Side-chain substitutions in a minibinder against acetolactate synthase

The target was a bacterial acetolactate synthase, or a portion of it, with the sequence: MSIKQISVFVENKPGALYAMTGVLAQHKVDMRALSLAETKDFGIVRIIVDNVYEATTVLKDAGYVHSVTPVLGVRIPDMPGGLYRVLQVLTDAKVNVEYMYAFMGGKDVNHAYMIFRVADNAAATAALASRGIEVIDQEQVVNL

The starting minibinder had the sequence: EKIYILHGLTFDQAKKEVLRFKEKYKDKVELDLYIDEDGNYSITAYVDDDGEDYIASSGTIER

Folding the sequences together gives this model.
Amino acid sequence: MSIKQISVFVENKPGALYAMTGVLAQHKVDMRALSLAETKDFGIVRIIVDNVYEATTVLKDAGYVHSVTPVLGVRIPDMPGGLYRVLQVLTDAKVNVEYMYAFMGGKDVNHAYMIFRVADNAAATAALASRGIEVIDQEQVVNL
Amino acid sequence: EKIYILHGLTFDQAKKEVLRFKEKYKDKVELDLYIDEDGNYSITAYVDDDGEDYIASSGTIER
Repeated sequence: MSIKQISVFVENKPGALYAMTGVLAQHKVDMRALSLAETKDFGIVRIIVDNVYEATTVLKDAGYVHSVTPVLGVRIPDMPGGLYRVLQVLTDAKVNVEYMYAFMGGKDVNHAYMIFRVADNAAATAALASRGIEVIDQEQVVNL
Repeated sequence: EKIYILHGLTFDQAKKEVLRFKEKYKDKVELDLYIDEDGNYSITAYVDDDGEDYIASSGTIER
């Protein structure tokens, strides 16, 4: 069970991120999460979108170099230390978190969700499910 | 799966390698992209070769 993350090469200069997000907005692609990994001059924008096919088509047509990576979507328990508990479960299962970021607000404002990049999505999903922690897929992204 | 790991890439080198993998392998490749603390790019490419599900060879790490 996974979410399709799009990683986009974007220059780190005034207007570059605005232009890239503008291409998606013009085609009514809804961004549900975003994370920017950057150096001084350049970056990788990691995004979660409602319509992956449309987003990748639009990005290709606009000349953006990008790739698609399966990532894990996790509901954070509504309690103090909820993220800590999720990280404990993954650690006990020997699952390394390569990077993580939060969903932006959406239709369901009553839940908190995180994106995790892990090497073995199936192992991570099984470990989380065994502890009653919900994992979401790409189809559910539309309703968050 | 065959796994290739490329390190120490510039921005332009990393873009070129992403395009090269996508051209050569099409939808049979998944690419994971990173930037390290030194500002270099790394690519991990997972290529589905319709064969065994283990590393058959390591990628080349060259400058």

All structures, and all judgments of whether a mutation strengthened, weakened or maintained binding, came from computation rather than measurement.

Trial 1. The mutation Y34→S, in the binder's second strand, left predicted affinity about the same. The tyrosine had rested against target E98 and Y99, whereas the serine only grazed target I44 and R46. A hydrogen bond from binder D32 to target Y99 also disappeared. Neither the ring nor that bond seemed to contribute much on balance, and the starting design remained the incumbent, the design on which the next mutation was made.

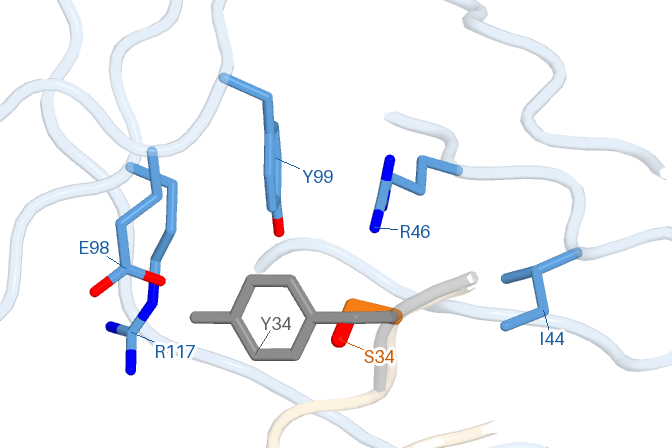
Binder Y34→S near target I44, R46, E98, Y99 and R117, with the old side chain in gray, the new one in orange and the target's residues in blue. These views use one predicted model apiece and draw its polar contacts as dashes; the description keeps to bonds found in a majority of the models.

Trial 2. L33→P, one position earlier in the strand, was predicted to be advantageous. Like leucine, proline lay against target S7 and F9 and made a backbone hydrogen bond to target R46, but it also reached target I44. Elsewhere, hydrogen bonds formed from the backbone of binder L31 to target S67 and from binder Y46 to target R117, while binder Y34 parted from target E98 and Y99, and binder I35 from target G43. Proline often disrupts strands, but here its compact ring may have fitted the surface while holding the backbone in a useful shape. This variant became the incumbent.

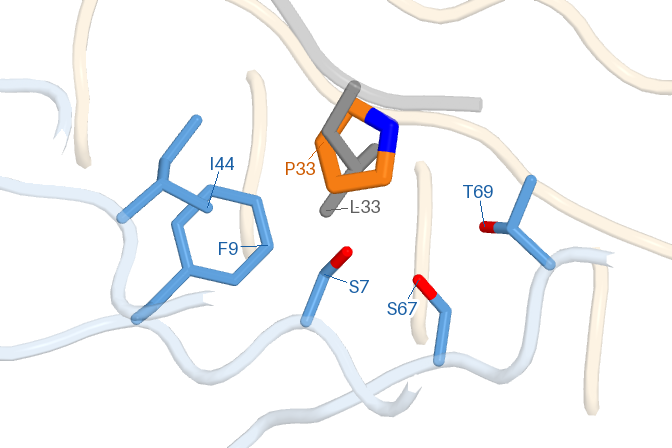
Binder L33→P with target S7, F9, I44, S67 and T69.

Trial 3. For L31→H, also in the second strand, the predicted effect was negative. Histidine preserved leucine's packing against target S67 and its backbone hydrogen bond to target T69, and traded the backbone bond to S67 for one with target V68. Binder I35 also gained contact with target I44. These contacts did not readily explain the decline, although partly burying a more polar side chain may have carried a cost. Leucine was retained.

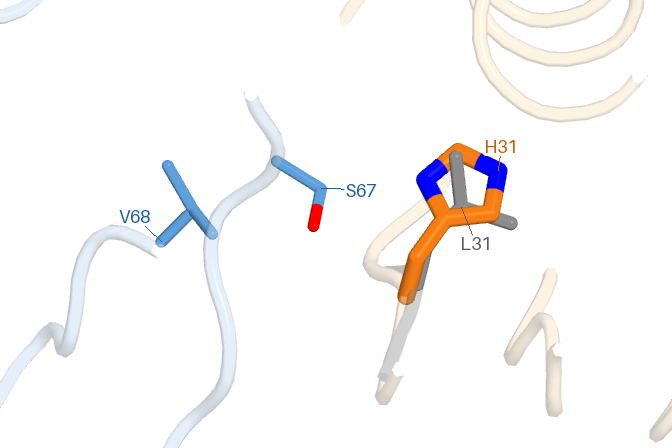
Binder L31→H beside target S67 and V68.

Trial 4. K15→W, in the binder's first helix, was predicted to be severely damaging. The lysine had lain against target F9 and V65, probably through the hydrocarbon part of its side chain. With tryptophan, the binder could not be placed reliably on the target. A broad, rigid ring may have been too large for a space that accepted a slender, flexible chain. The incumbent stood.

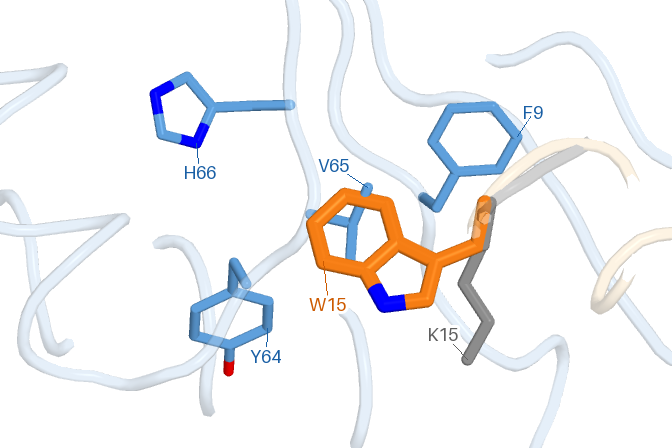
Binder K15→W, overlaid on the earlier design's pose, with target F9, Y64, V65 and H66.

Trial 5. With K22→V, farther along the helix, predicted affinity was much lower. Lysine had donated a hydrogen bond to the backbone of target H66, and the variant gave no dependable model of the complex for comparison. Valine's side chain cannot make that bond, but it is also short, nonpolar and branched close to the backbone, a shape that helices accommodate poorly. This trial alone could not separate those explanations. Lysine stayed.

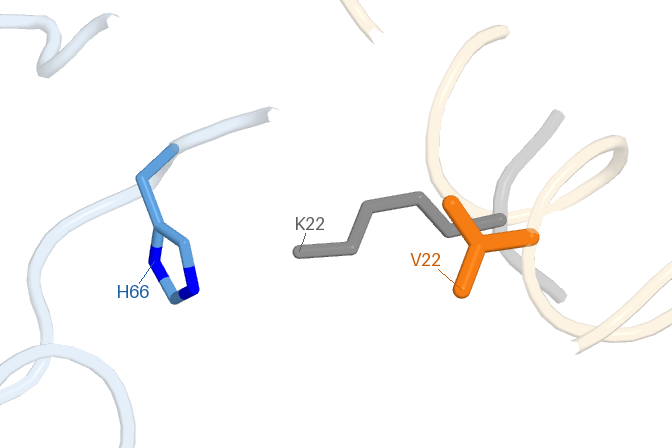
Binder K22→V near target H66, superimposed on the earlier design's pose.

Trial 6. K22→R, at the same position, was predicted to be tolerated, with no clear gain or loss. Arginine did not keep the hydrogen bond to target H66 or form any other persistent contact. Loss of that bond was therefore unlikely to explain the valine result by itself. More plausibly, the position suited a long, charged residue that was comfortable in a helix. The incumbent kept K22.

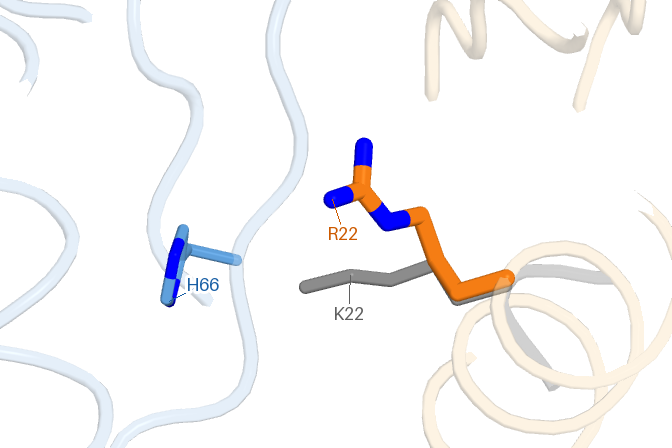
Binder K22→R beside target H66.

Trial 7. The predicted effect of K15→Q, in the first helix, was neutral. Glutamine touched target F9 and V65, as lysine had. The positive charge thus appeared dispensable, provided that a flexible chain of methylene groups still covered these nonpolar residues. The mutation was not carried forward.

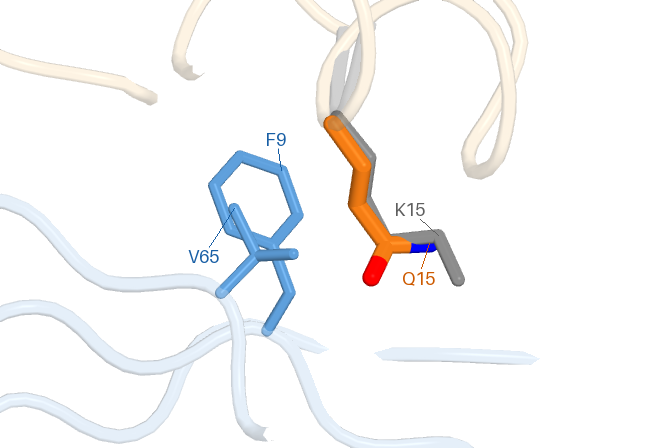
Binder K15→Q with target F9 and V65.

Trial 8. V18→F, about one helical turn from K15, was expected to hurt binding greatly. Valine had sat against target F9 and V65, but no trustworthy bound arrangement emerged with phenylalanine. Since both side chains are hydrophobic, size and shape were the likelier problem: where a helix lies close to its partner, an aromatic ring can force the surfaces apart. Valine was kept.

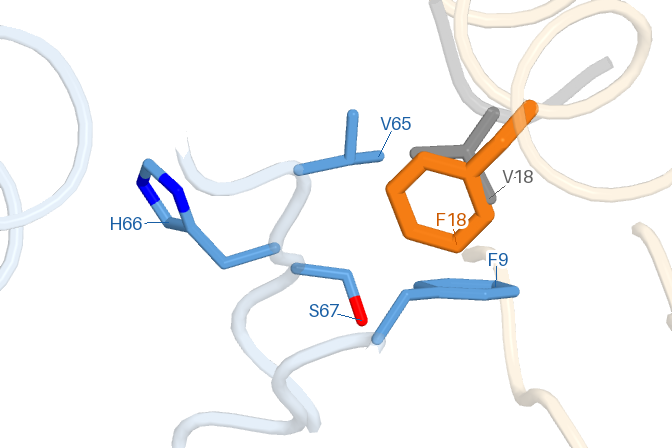
Binder V18→F among target F9, V65, H66 and S67.

Trial 9. F11→E, near the start of the first helix, lowered predicted affinity. Phenylalanine had covered a hydrophobic patch formed by target F9, V10 and F42. The glutamate variant's position on the target was uncertain, so its contacts could not be read. A carboxylate is costly to remove from water, and these nonpolar side chains presumably offered little in return. The incumbent was unchanged.

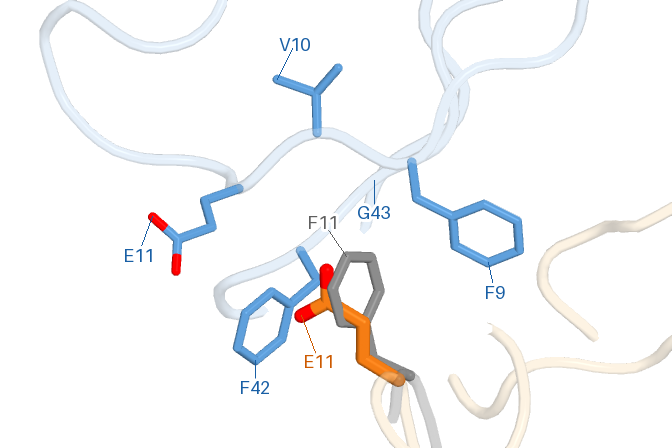
Binder F11→E with target F9, V10, E11, F42 and G43.

Trial 10. P33→D, in the second strand, had a strongly negative predicted effect. Proline had nestled against target S7, F9 and I44, with its backbone bonded to target R46, whereas aspartate yielded no convincing complex. Leucine and proline had both been accommodated here, suggesting that the site called for a nonpolar side chain and resisted a buried charge. Proline remained.

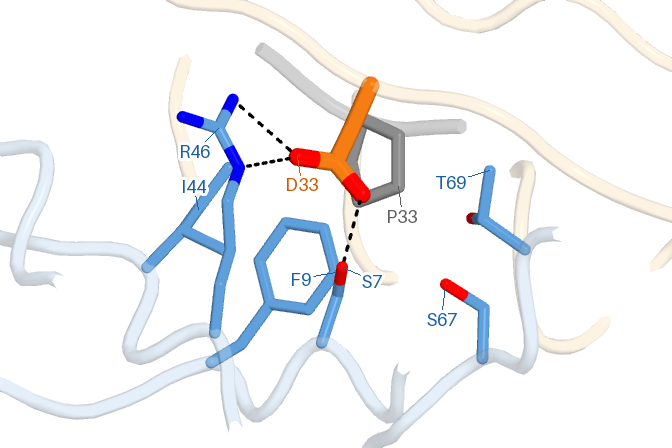
Binder P33→D among target S7, F9, I44, R46, S67 and T69.

Trial 11. With Y41→F, in the binder's third strand, predicted affinity was higher. In the incumbent, tyrosine had touched target T39 and I44 and formed hydrogen bonds to T39 and the backbone of target F42. Phenylalanine gave up those bonds and packed against target F9, T39, F42 and I44. Removing the hydroxyl may have freed the ring to settle into the hydrophobic patch. An interfacial hydrogen bond often only replaces one made with water, so better packing can outweigh it. This variant, carrying P33 and F41, became the incumbent.

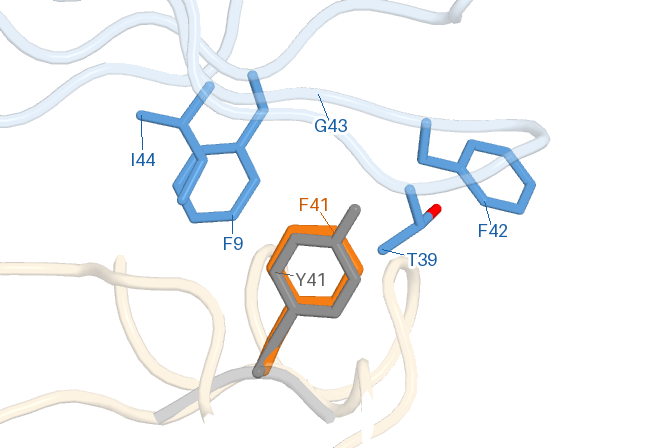
Binder Y41→F with target F9, T39, F42, G43 and I44.

Trial 12. F11→M, in the first helix, was predicted to be damaging. Methionine maintained contact with target F9 and V10 but, unlike phenylalanine, did not reach target F42. Taken with the glutamate result, this suggested that nonpolar character alone was insufficient and that the breadth of the aromatic ring mattered. Phenylalanine was retained.

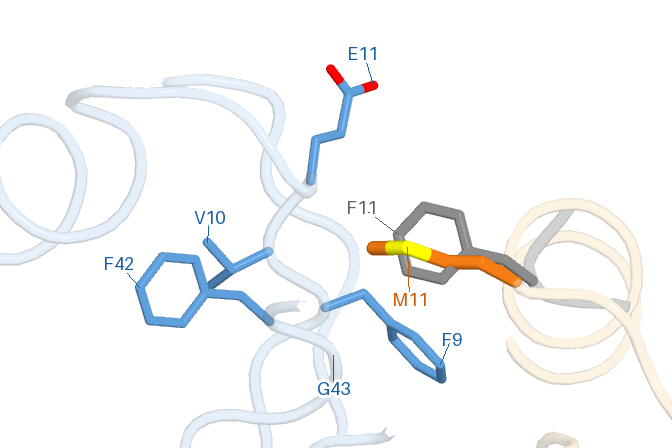
Binder F11→M near target F9, V10, E11, F42 and G43.

Trial 13. D32→N, in the second strand, made little difference to predicted affinity. Both residues lay against target T69 and R117 and hydrogen-bonded to target Y99. Asparagine lost aspartate's salt bridge with R117 but added a hydrogen bond to target E98, as its amide can act as a donor. The new bond may have offset the loss, or the salt bridge may have been worth little to begin with. The incumbent kept D32.

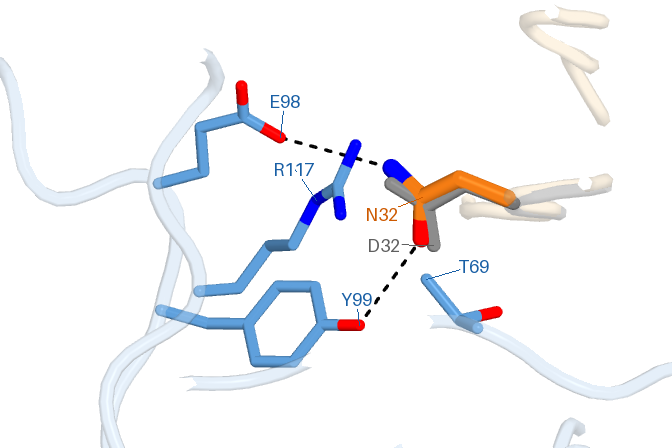
Binder D32→N with target T69, E98, Y99 and R117.

Trial 14. After F41→D, in the third strand, predicted affinity fell sharply. The phenyl ring had engaged target F9, T39, F42 and I44, and with aspartate no binding mode could be assigned with confidence. As at binder position 33, a small charged group was probably a poor match for a largely hydrophobic surface, one that had accepted both aromatic residues tried here. The mutation was discarded.

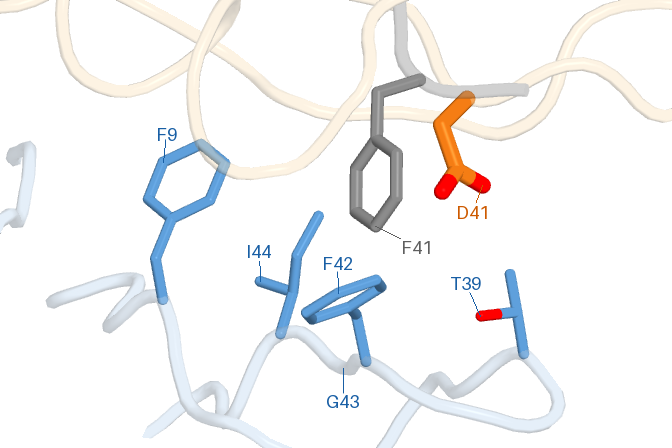
Binder F41→D, placed on the earlier design's pose, with target F9, T39, F42, G43 and I44.

Trial 15. I35→Y, in the second strand, was expected to hurt binding. Isoleucine had spanned target A37, E38 and T39, whereas tyrosine touched only E38. Binder F41 also lost its contact with target F9. The larger residue thus covered less of the target and may have disturbed the packing nearby. Isoleucine stayed.

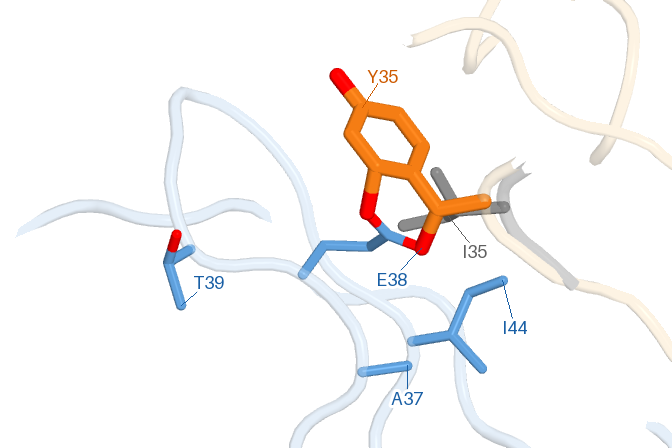
Binder I35→Y beside target A37, E38, T39 and I44.

Trial 16. For K15→S, in the first helix, the predicted effect was negative. Serine still met target V65 but lacked lysine's contact with target F9. The variants at this position together suggested a size window: lysine and glutamine reached both residues, serine was too short, and tryptophan was too bulky. Serine's weaker tendency to form helices may also have contributed. The incumbent held.

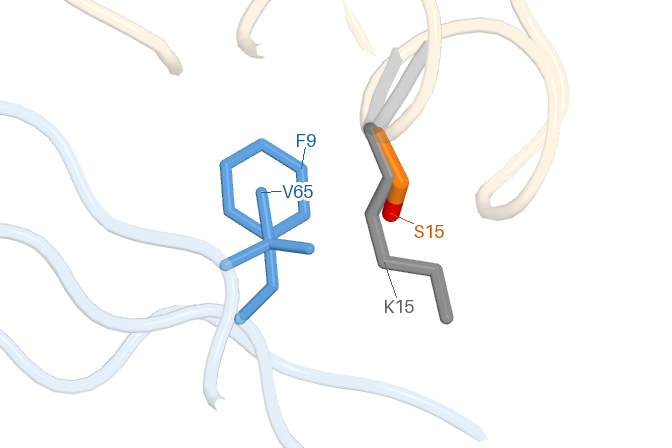
Binder K15→S near target F9 and V65.

Trial 17. E30→A, in the second strand, was expected to help binding. Glutamate had leaned on target P70, while alanine only brushed target V68 and P70, so the contacts offered no clear explanation. Removing a charged, flexible side chain may have eased the approach of the neighboring backbone, since binder L31 formed a main-chain hydrogen bond with target V68 in the resulting model. This variant became the incumbent.

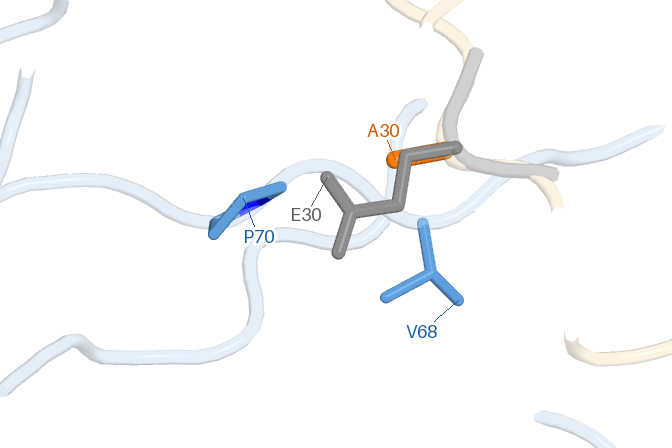
Binder E30→A with target V68 and P70.

The best design overall combined E30→A, L33→P and Y41→F. Its interface was modelled with confidence, and its predicted binding was far better than that of the starting design. Its sequence was: EKIYILHGLTFDQAKKEVLRFKEKYKDKVALDPYIDEDGNFSITAYVDDDGEDYIASSGTIER

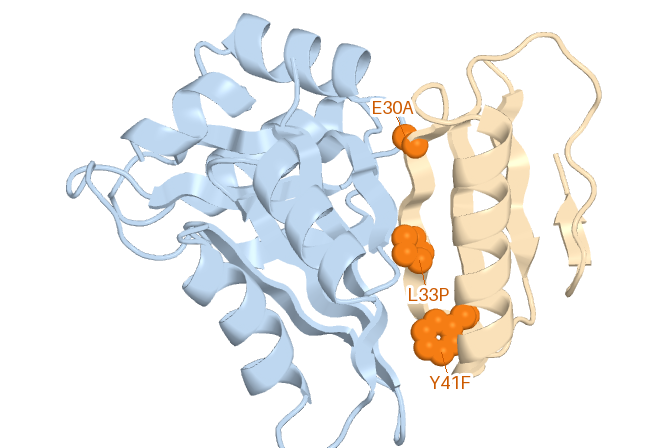
The whole final complex, with the target in pale blue, the binder in pale orange and the side chains that differ from the start as orange spheres.

Taken together, the predictions favored a binder that covered the hydrophobic surface around target F9, F42, I44 and V65 with closely fitted side chains. On the binder's helix, this meant phenylalanine at 11, a slender chain such as lysine or glutamine at 15, and a compact valine at 18, with A14 and L19 completing the contact. Binder position 22 suited lysine or arginine. On the binder's strands, they favored alanine at 30, leucine at 31, proline at 33, isoleucine at 35 and phenylalanine at 41.

Polar contacts bordered this core. The backbone of binder L31 bonded to target S67, V68 and T69, the backbone of binder P33 to target R46, and binder D32 and Y46 to target R117. There was some latitude nearby, as binder position 32 accepted asparagine and 34 accepted serine. The predictions argued against acidic residues at binder positions 11, 33 and 41, bulky aromatics at 15, 18 and 35, histidine at 31 and valine at 22. They also disfavored side chains that left part of the hydrophobic surface uncovered, such as methionine at 11 and serine at 15.